The target is an Actinomycetes protein of the nuclear transport factor 2 family, or possibly one domain of it. Its site comprised a loop, the helix after it and the helix near the C-terminus.

Target sequence: MSTSTVPAIQRWHDLVQSPDTEALRDLLDDDVVFRSPAMYAPKHGKDQAETFLWAALQVLAPTLRYHQEWLDGDSAVLLFTADVNGLEVSGVDIVRWNSADRFTEFTVMIRPLKGLESVVGAIGAQLEAVQ

Starting 89-residue minibinder: SLSKEVQKAMKQMIKLMKEIYDNSDSDPDEDVIEKFKEILKKQLKKIKDEKDKDDLYDIYYILFVYFKNKFEERAKKKKKKKKKKKKKN

Modelled complex:
């Protein structure tokens, strides 16, 4: 069970343990920028960021484990591992929050390539399922 | 959420890619890749907004990887069945 002294990060850890769409929306600033390791274009605003972050959370949360946190003012790097369809991944969440403890930036980077492809494919499955 | 134009294009791409997957053998080939590219090209022609085009490219890539993985998994199962059959015979 992951913990943090930063309120926004602790809320993210709680969300990973017990995913909830309203909690996710409340954690994101209206003007948040989300950057996926699978997408070229940054996603601007709470609605777009939630769509892709929720899909990523469904894919990653079951096996997601955080190992280390580096803090610098209102930003952090969070090191994680996960296992998606039998392929282990490791990566980082690069986050920034505001004075209301809401995320204004959320960037995800993942290695290795085959593991990233497993994550991307599972996100694709989520997108197909909601059609 | 994604724009209505992008959502419409995404829905159409999923439908057409799934039809190609369902009607193909287990191994992906150049014909399948070409058909996927044509689907993207047709949907992009309907999109005028540059931000929407960027979103559609991202969605296409995600779906491409998803179906590529499905083709690979189907081919893997086919090879397993062949090995089992040869071993029993």
């Amino acid at each position: 069970m992951s913990t943090s002294t930063v309120p926004a990060i602790q809320r993210w850890h709680d969300l990973v343990q017990s995913p909830d769409t309203e909690a996710l929306r409340d954690l994101l600033d209206d003007d948040v920028v989300f950057r996926s390791p699978a997408m070229y274009a940054p996603k601007h605003g709470k609605d777009q960021a939630e769509t892709f972050l929720w899909a990523a959370l469904q894919v990653l949360a079951p096996t997601l484990r955080y190992h280390q946190e580096w803090l610098d003012g209102d930003s952090a790097v969070l090191l994680f591992t996960a296992d998606v369809n039998g392929l282990e991944v490791s990566g980082v969440d690069i986050v920034r929050w505001n004075s209301a403890d809401r995320f204004t930036e959320f960037t995800v980077m993942i290695r290795p390539l085959k593991g990233l492809e497993s994550v991307v494919g599972a996100i694709g499955a989520q997108l197909e399922a909601v059609q | 959420s994604l724009s209505k134009e992008v959502q419409k294009a995404m829905k159409q791409m999923i439908k057409l890619m799934k039809e190609i997957y369902d009607n193909s053998d287990s191994d992906p080939d150049e014909d399948v890749i070409e058909k996927f590219k044509e689907i993207l090209k047709k949907q992009l022609k309907k999109i005028k907004d540059e931000k929407d085009k960027d979103d559609l490219y991202d969605i296409y890539y995600i779906l491409f990887v998803y179906f590529k993985n499905k083709f690979e998994e189907r081919a893997k199962k086919k090879k397993k069945k062949k090995k089992k059959k040869k071993k029993k015979n």

All structures and binding effects here came from computation, not experiment.

The binder's third helix made most of the starting interface. Its D55 and D58 paired with K43 in the target's loop, I62 and V65 covered a hydrophobic patch around target V120, and Y66, K68 and N69 met the target's late helix. Binder L2 rested on target F52, and binder I14 on target E128 and Q131. Each mutant was made from, and compared with, the best design so far, called the working design.

The first mutant, K51→Y with V65→N, was predicted to bind far worse. Binder K51 had only grazed target H44 and Q48, while V65 had packed against target E117 and V120. The mutant could not be placed reliably on the target. A polar amide may suit that patch poorly, but the substitutions were not separated.

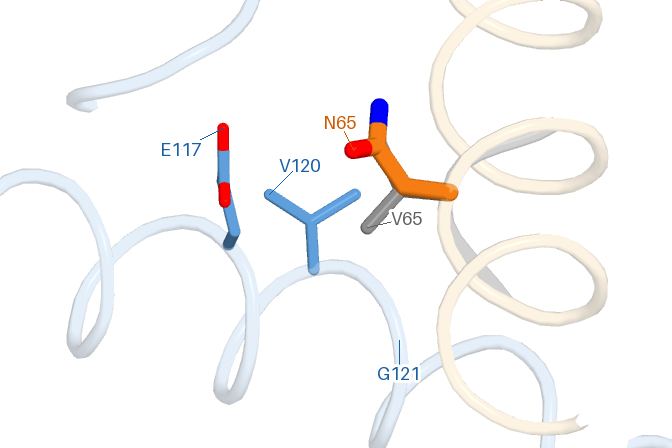
V65→N beside target E117, V120 and G121, with the old side chain gray, the new one orange and target residues blue. Only one of the repeated predictions is pictured each time, with dashes for its possible hydrogen bonds; only those that persist from model to model count as bonds in the text.

For M10→F, the predicted effect was strongly negative. The methionine, in the binder's first helix, had just brushed target Q131, and the mutant gave no trustworthy complex. So faint a contact explains little, though a rigid ring may have fitted badly where a flexible chain had been.

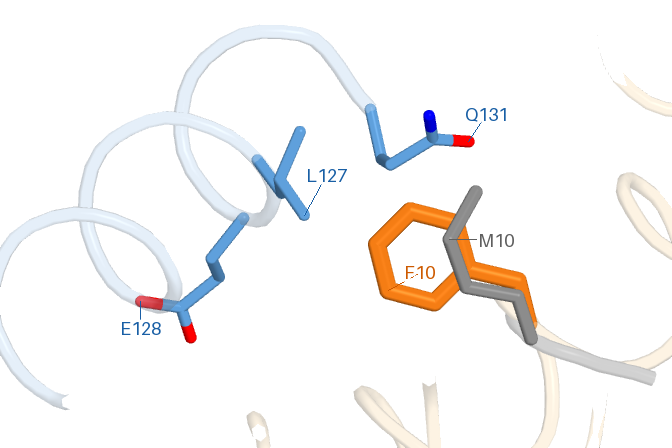
M10→F with target L127, E128 and Q131.

D58→V was predicted to be severely damaging. The aspartate had packed on target M39 and Y40, hydrogen-bonded to the backbone of Y40 and A41, and formed a salt bridge with K43. Valine can supply neither polar interaction, which probably explains why no convincing binding mode remained.

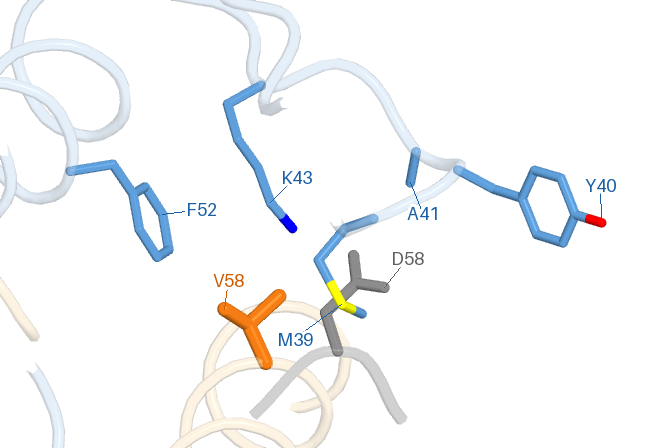
D58→V with target M39, Y40, A41, K43 and F52.

M10→N was predicted to bind worse. Asparagine lightly touched target L127 as well as Q131, and binder D54 gained packing on target A41. With both a small polar residue and an aromatic one faring poorly, methionine's flexible hydrophobic chain seemed the better fit.

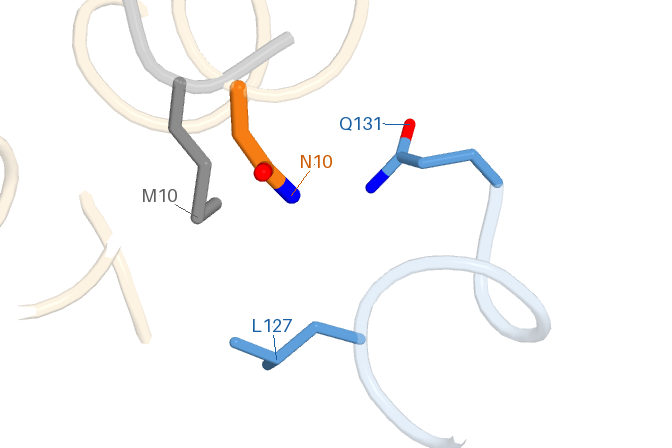
M10→N with target L127 and Q131.

The predicted effect of L2→V was negative. Leucine, near the binder's N-terminus, had packed on target F52, whereas the shorter valine merely skimmed target T51. A new backbone hydrogen bond between binder S1 and target D47 apparently did not repay the lost hydrophobic contact.

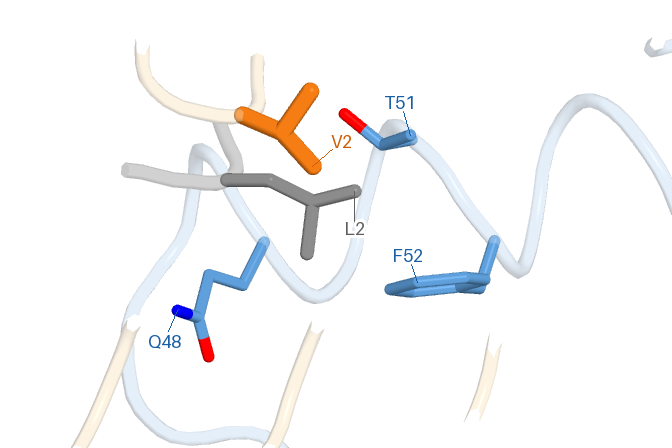
L2→V with target Q48, T51 and F52.

With I62→Q, predicted binding was far worse. Isoleucine had sat against target M39, V120 and I123, and the mutant had no dependable placement. Burying an amide among these nonpolar side chains would likely cost it its hydrogen bonds to water with little in return.

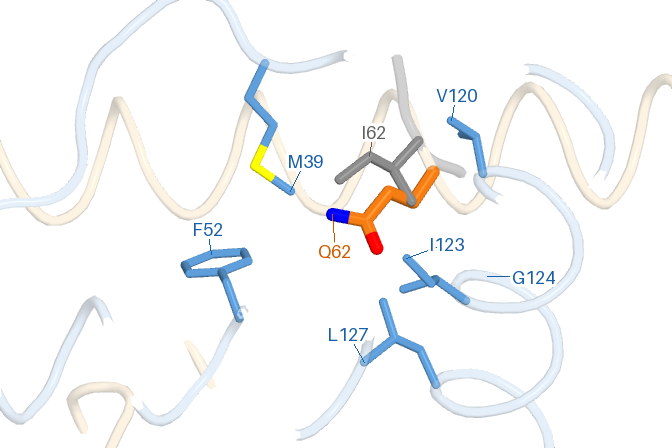
I62→Q with target M39, F52, V120, I123 and L127.

V65→Y was predicted to be damaging. Tyrosine packed on target E117 and V120 as valine had, and binder S1 and D54 picked up contacts. However, binder N69 lost its hydrogen bond to the E117 backbone, and binder K68 came near the like-charged target K114. The large ring may have nudged the helix out of position.

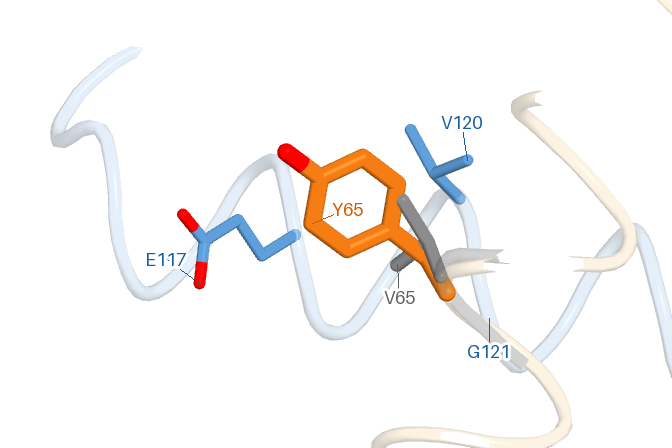
V65→Y with target E117, V120 and G121.

Together, S1→D and M10→E had a strongly negative predicted effect. Binder S1 had lain loosely by target D47, Q48 and T51, and M10 by target Q131. No reliable complex emerged. Repulsion from target D47 and E128 was plausible, but the pair did not show which new charge mattered more.

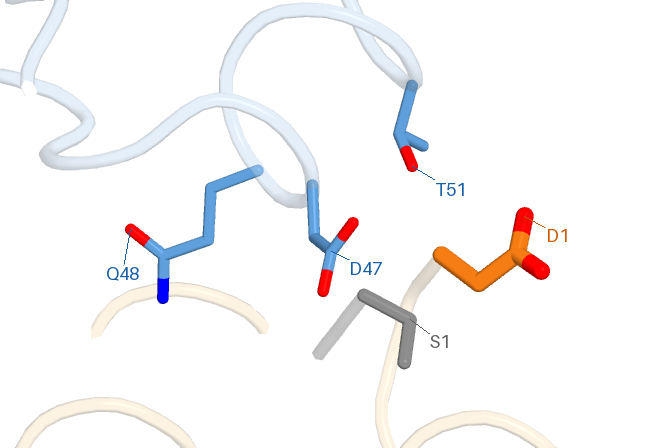
S1→D with target D47, Q48 and T51.

Y66→H with K68→E was predicted to be advantageous. Histidine kept tyrosine's packing on target G121, G124 and A125 and its hydrogen bond to E128, though not the packing on E128. Glycines leave a helix face open, which can suit a flat ring. E68 gave up lysine's salt bridge with target E117 and found no stable partner, while binder D54 gained packing on target A41. These contacts did not clearly explain the gain, and neither substitution could be credited alone. Both entered the working design.

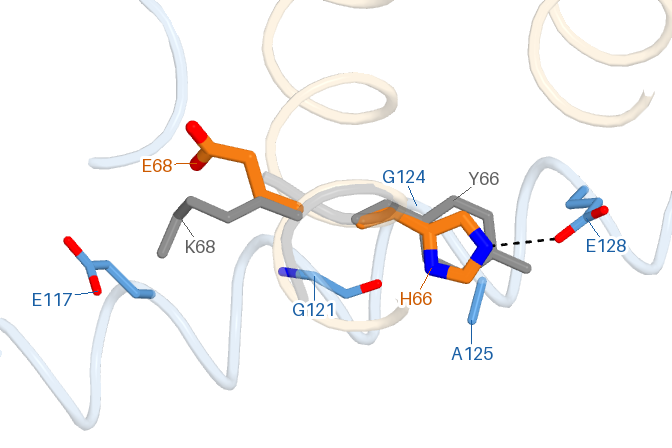
Y66→H and K68→E with target E117, G121, G124, A125 and E128.

V65→L was predicted to bind far worse. In the new working design, valine packed only on target V120, and leucine reached E117 too. Binder K11 gained target Q131, but binder M10 lost target L127 and binder D54 lost target A41. Extra bulk here seemed to disturb packing elsewhere.

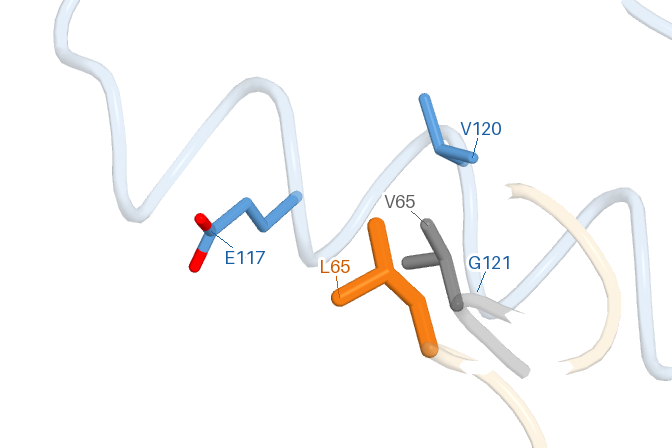
V65→L with target E117, V120 and G121.

For D58→W, the predicted effect was heavily negative, and the binder could not be positioned with confidence. Aspartate had packed on target M39 and held both the Y40 backbone and K43. A bulky, uncharged indole cannot form that salt bridge and probably crowded the loop.

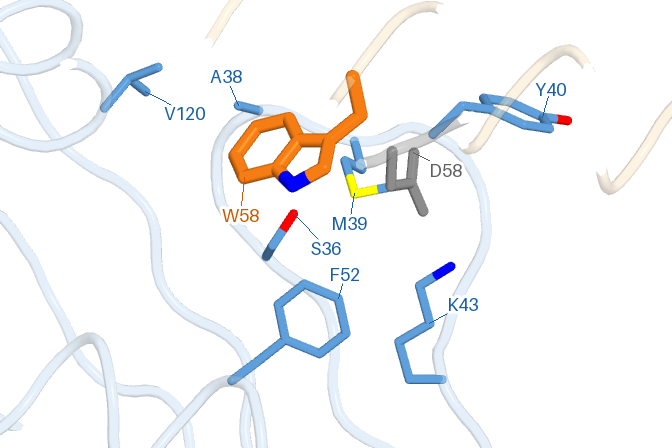
D58→W with target A38, M39, Y40, K43 and F52.

D58→E combined with V65→I was predicted to be highly damaging. Glutamate retained target M39 and the K43 salt bridge but lost the hydrogen bond to the Y40 backbone, while isoleucine still packed on target V120. Binder D54, I59 and H66 lost packing on target A41, F52 and G121, respectively. Each substitution added only one carbon, suggesting a tight fit at one or both positions.

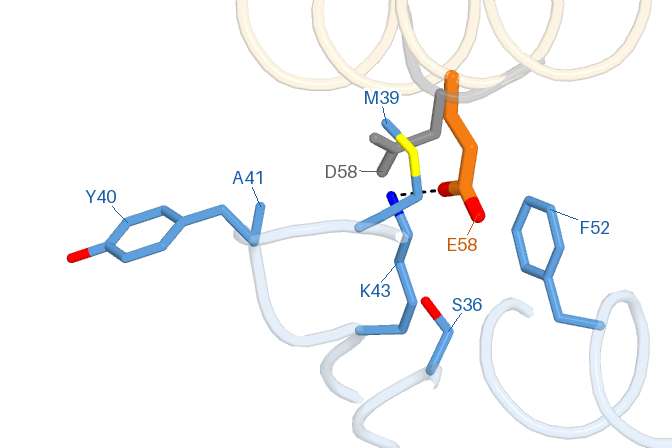
D58→E with target M39, Y40, A41 and K43.

The mutant carrying K18→I and I62→L was predicted to bind worse. I18, in the first helix, packed on target E128, which lysine had hardly reached. L62 added target M39, F52 and L127 to isoleucine's V120 and I123. Yet binder D58 lost its hydrogen bond to the target Y40 backbone, which may have outweighed the broader packing.

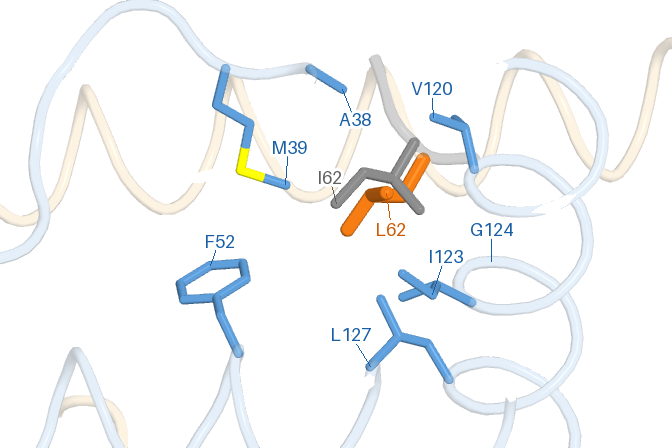
I62→L with target M39, F52, V120, I123 and L127.

K18→Y with D58→W had a large negative predicted effect. Binder K18 had been only marginally in contact with target E128, whereas D58 had gripped the target's loop. No credible complex resulted. Since D58→W had done the same alone, this said little about tyrosine at position 18.

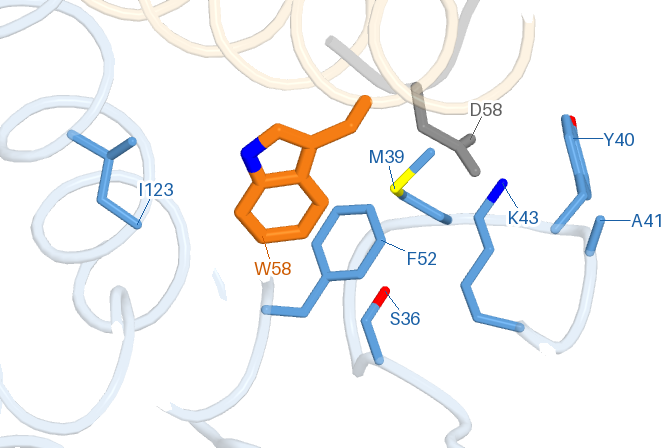
D58→W with target M39, Y40, A41 and K43.

L63→F was predicted to be damaging. The ring packed on target G124 and L127, which this third-helix leucine had only skirted. Meanwhile binder M10 lost target L127 and binder H66 lost target G121, so phenylalanine seemed to gain its contacts at its neighbors' expense.

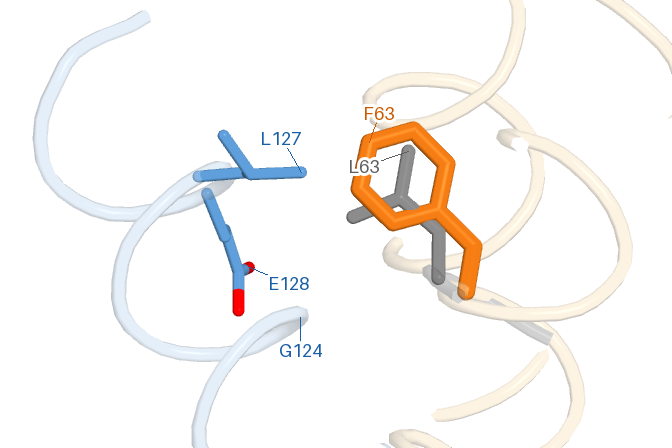
L63→F with target G124, L127 and E128.

V65→Y, now in the H66/E68 background, was predicted to bind far worse. Tyrosine added target E117 to valine's V120 contact, and binder D58 and I62 gained packing on the target's loop. But binder L2, D54 and D55 lost contacts with target T51, A41 and Q48, again suggesting that a larger residue shifted the binder.

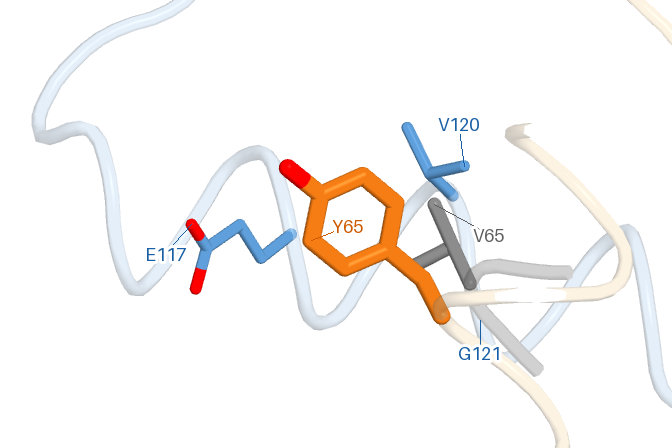
V65→Y with target E117, V120 and G121.

H66→Y with N69→Q was predicted to be tolerated, with essentially no change. Tyrosine kept histidine's contacts and restored packing on target E128. Glutamine hydrogen-bonded to the target E117 backbone, which asparagine had only approached in this background. Either ring thus appeared workable at position 66, and the working design kept H66 and N69.

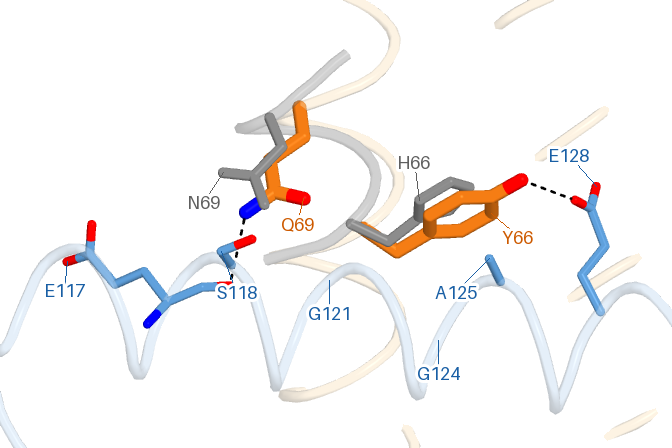
H66→Y and N69→Q with target E117, S118, G121, G124, A125 and E128.

On its own, S1→D had a negative predicted effect. Serine had hovered near target R25, D47, E50 and T51, and the new residue hydrogen-bonded to D47 through its backbone. Bringing a carboxylate close to the acidic D47 and E50 may have cost more than that bonding gave.

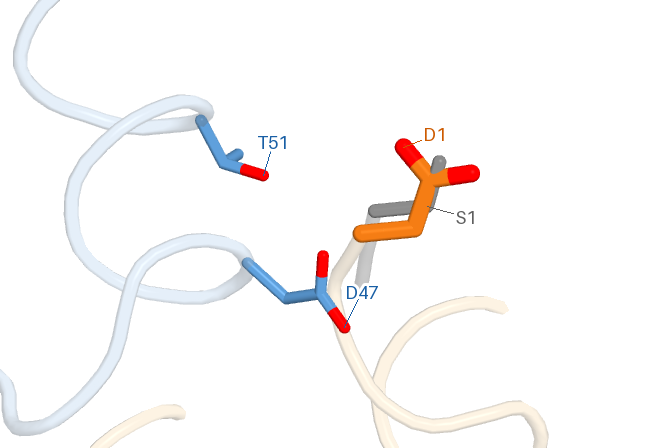
S1→D with target D47 and T51.

L56→V was predicted to bind better. Neither side chain at this third-helix position made lasting contact with the target, but nearby binder Y57 and D58 both gained packing on target Y40. The benefit was presumably indirect, perhaps from how the helix settled against the loop. The substitution was carried forward.

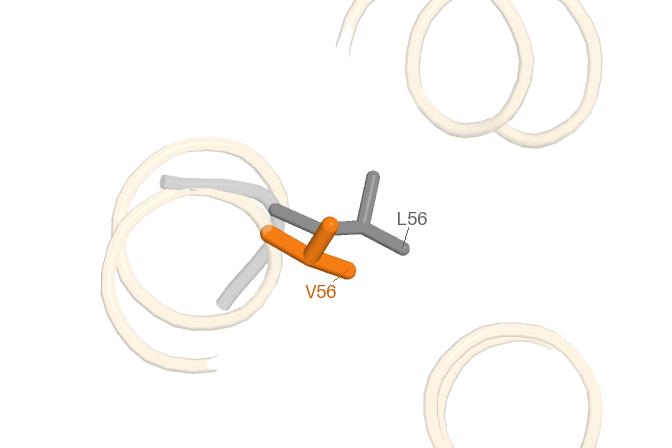
L56→V, with no target residue close enough to be drawn.

The best design overall therefore carried L56→V, Y66→H and K68→E. It had a confidently modelled interface and was predicted to bind far better than the starting design.

Final sequence: SLSKEVQKAMKQMIKLMKEIYDNSDSDPDEDVIEKFKEILKKQLKKIKDEKDKDDVYDIYYILFVHFENKFEERAKKKKKKKKKKKKKN

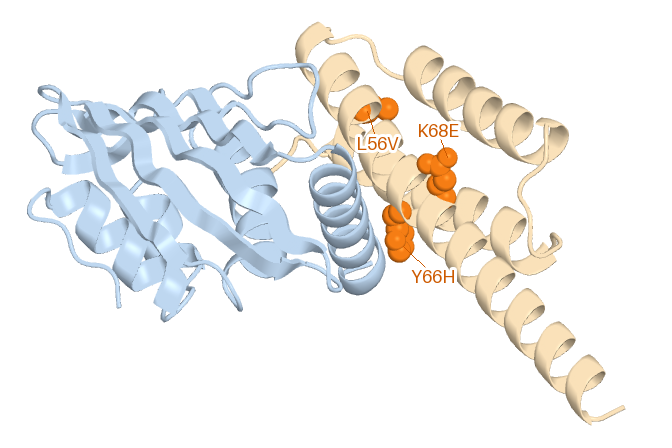
The whole final complex, with the target pale blue, the binder pale orange and side chains differing from the start as orange spheres.

Against this target, the predictions favored a closely fitted helix bridging the loop and the late helix. At the loop, they favored aspartate at binder position 58, short and charged enough to engage both target K43 and the backbone of Y40 and A41, supported by binder D54, D55 and Y57. At the patch around target V120 and I123, they favored compact, branched hydrophobic residues, with isoleucine at 62 and valine at 65. Position 66 suited a flat, hydrogen-bonding ring, histidine or tyrosine, lying over target G121, G124 and A125 and reaching E128. At the edges, binder L2 and I59 covered target F52, M10 covered target L127, and I14 met target E128 and Q131. Valine was preferred to leucine at 56, and the salt bridge from 68 to target E117 appeared dispensable.

The predictions disfavored replacing binder D58 or M10, putting a polar residue at 62, enlarging 63 or 65, shortening L2, and placing an acid at position 1. Added contacts at a substituted position were a poor guide, since they often came with losses elsewhere in the interface.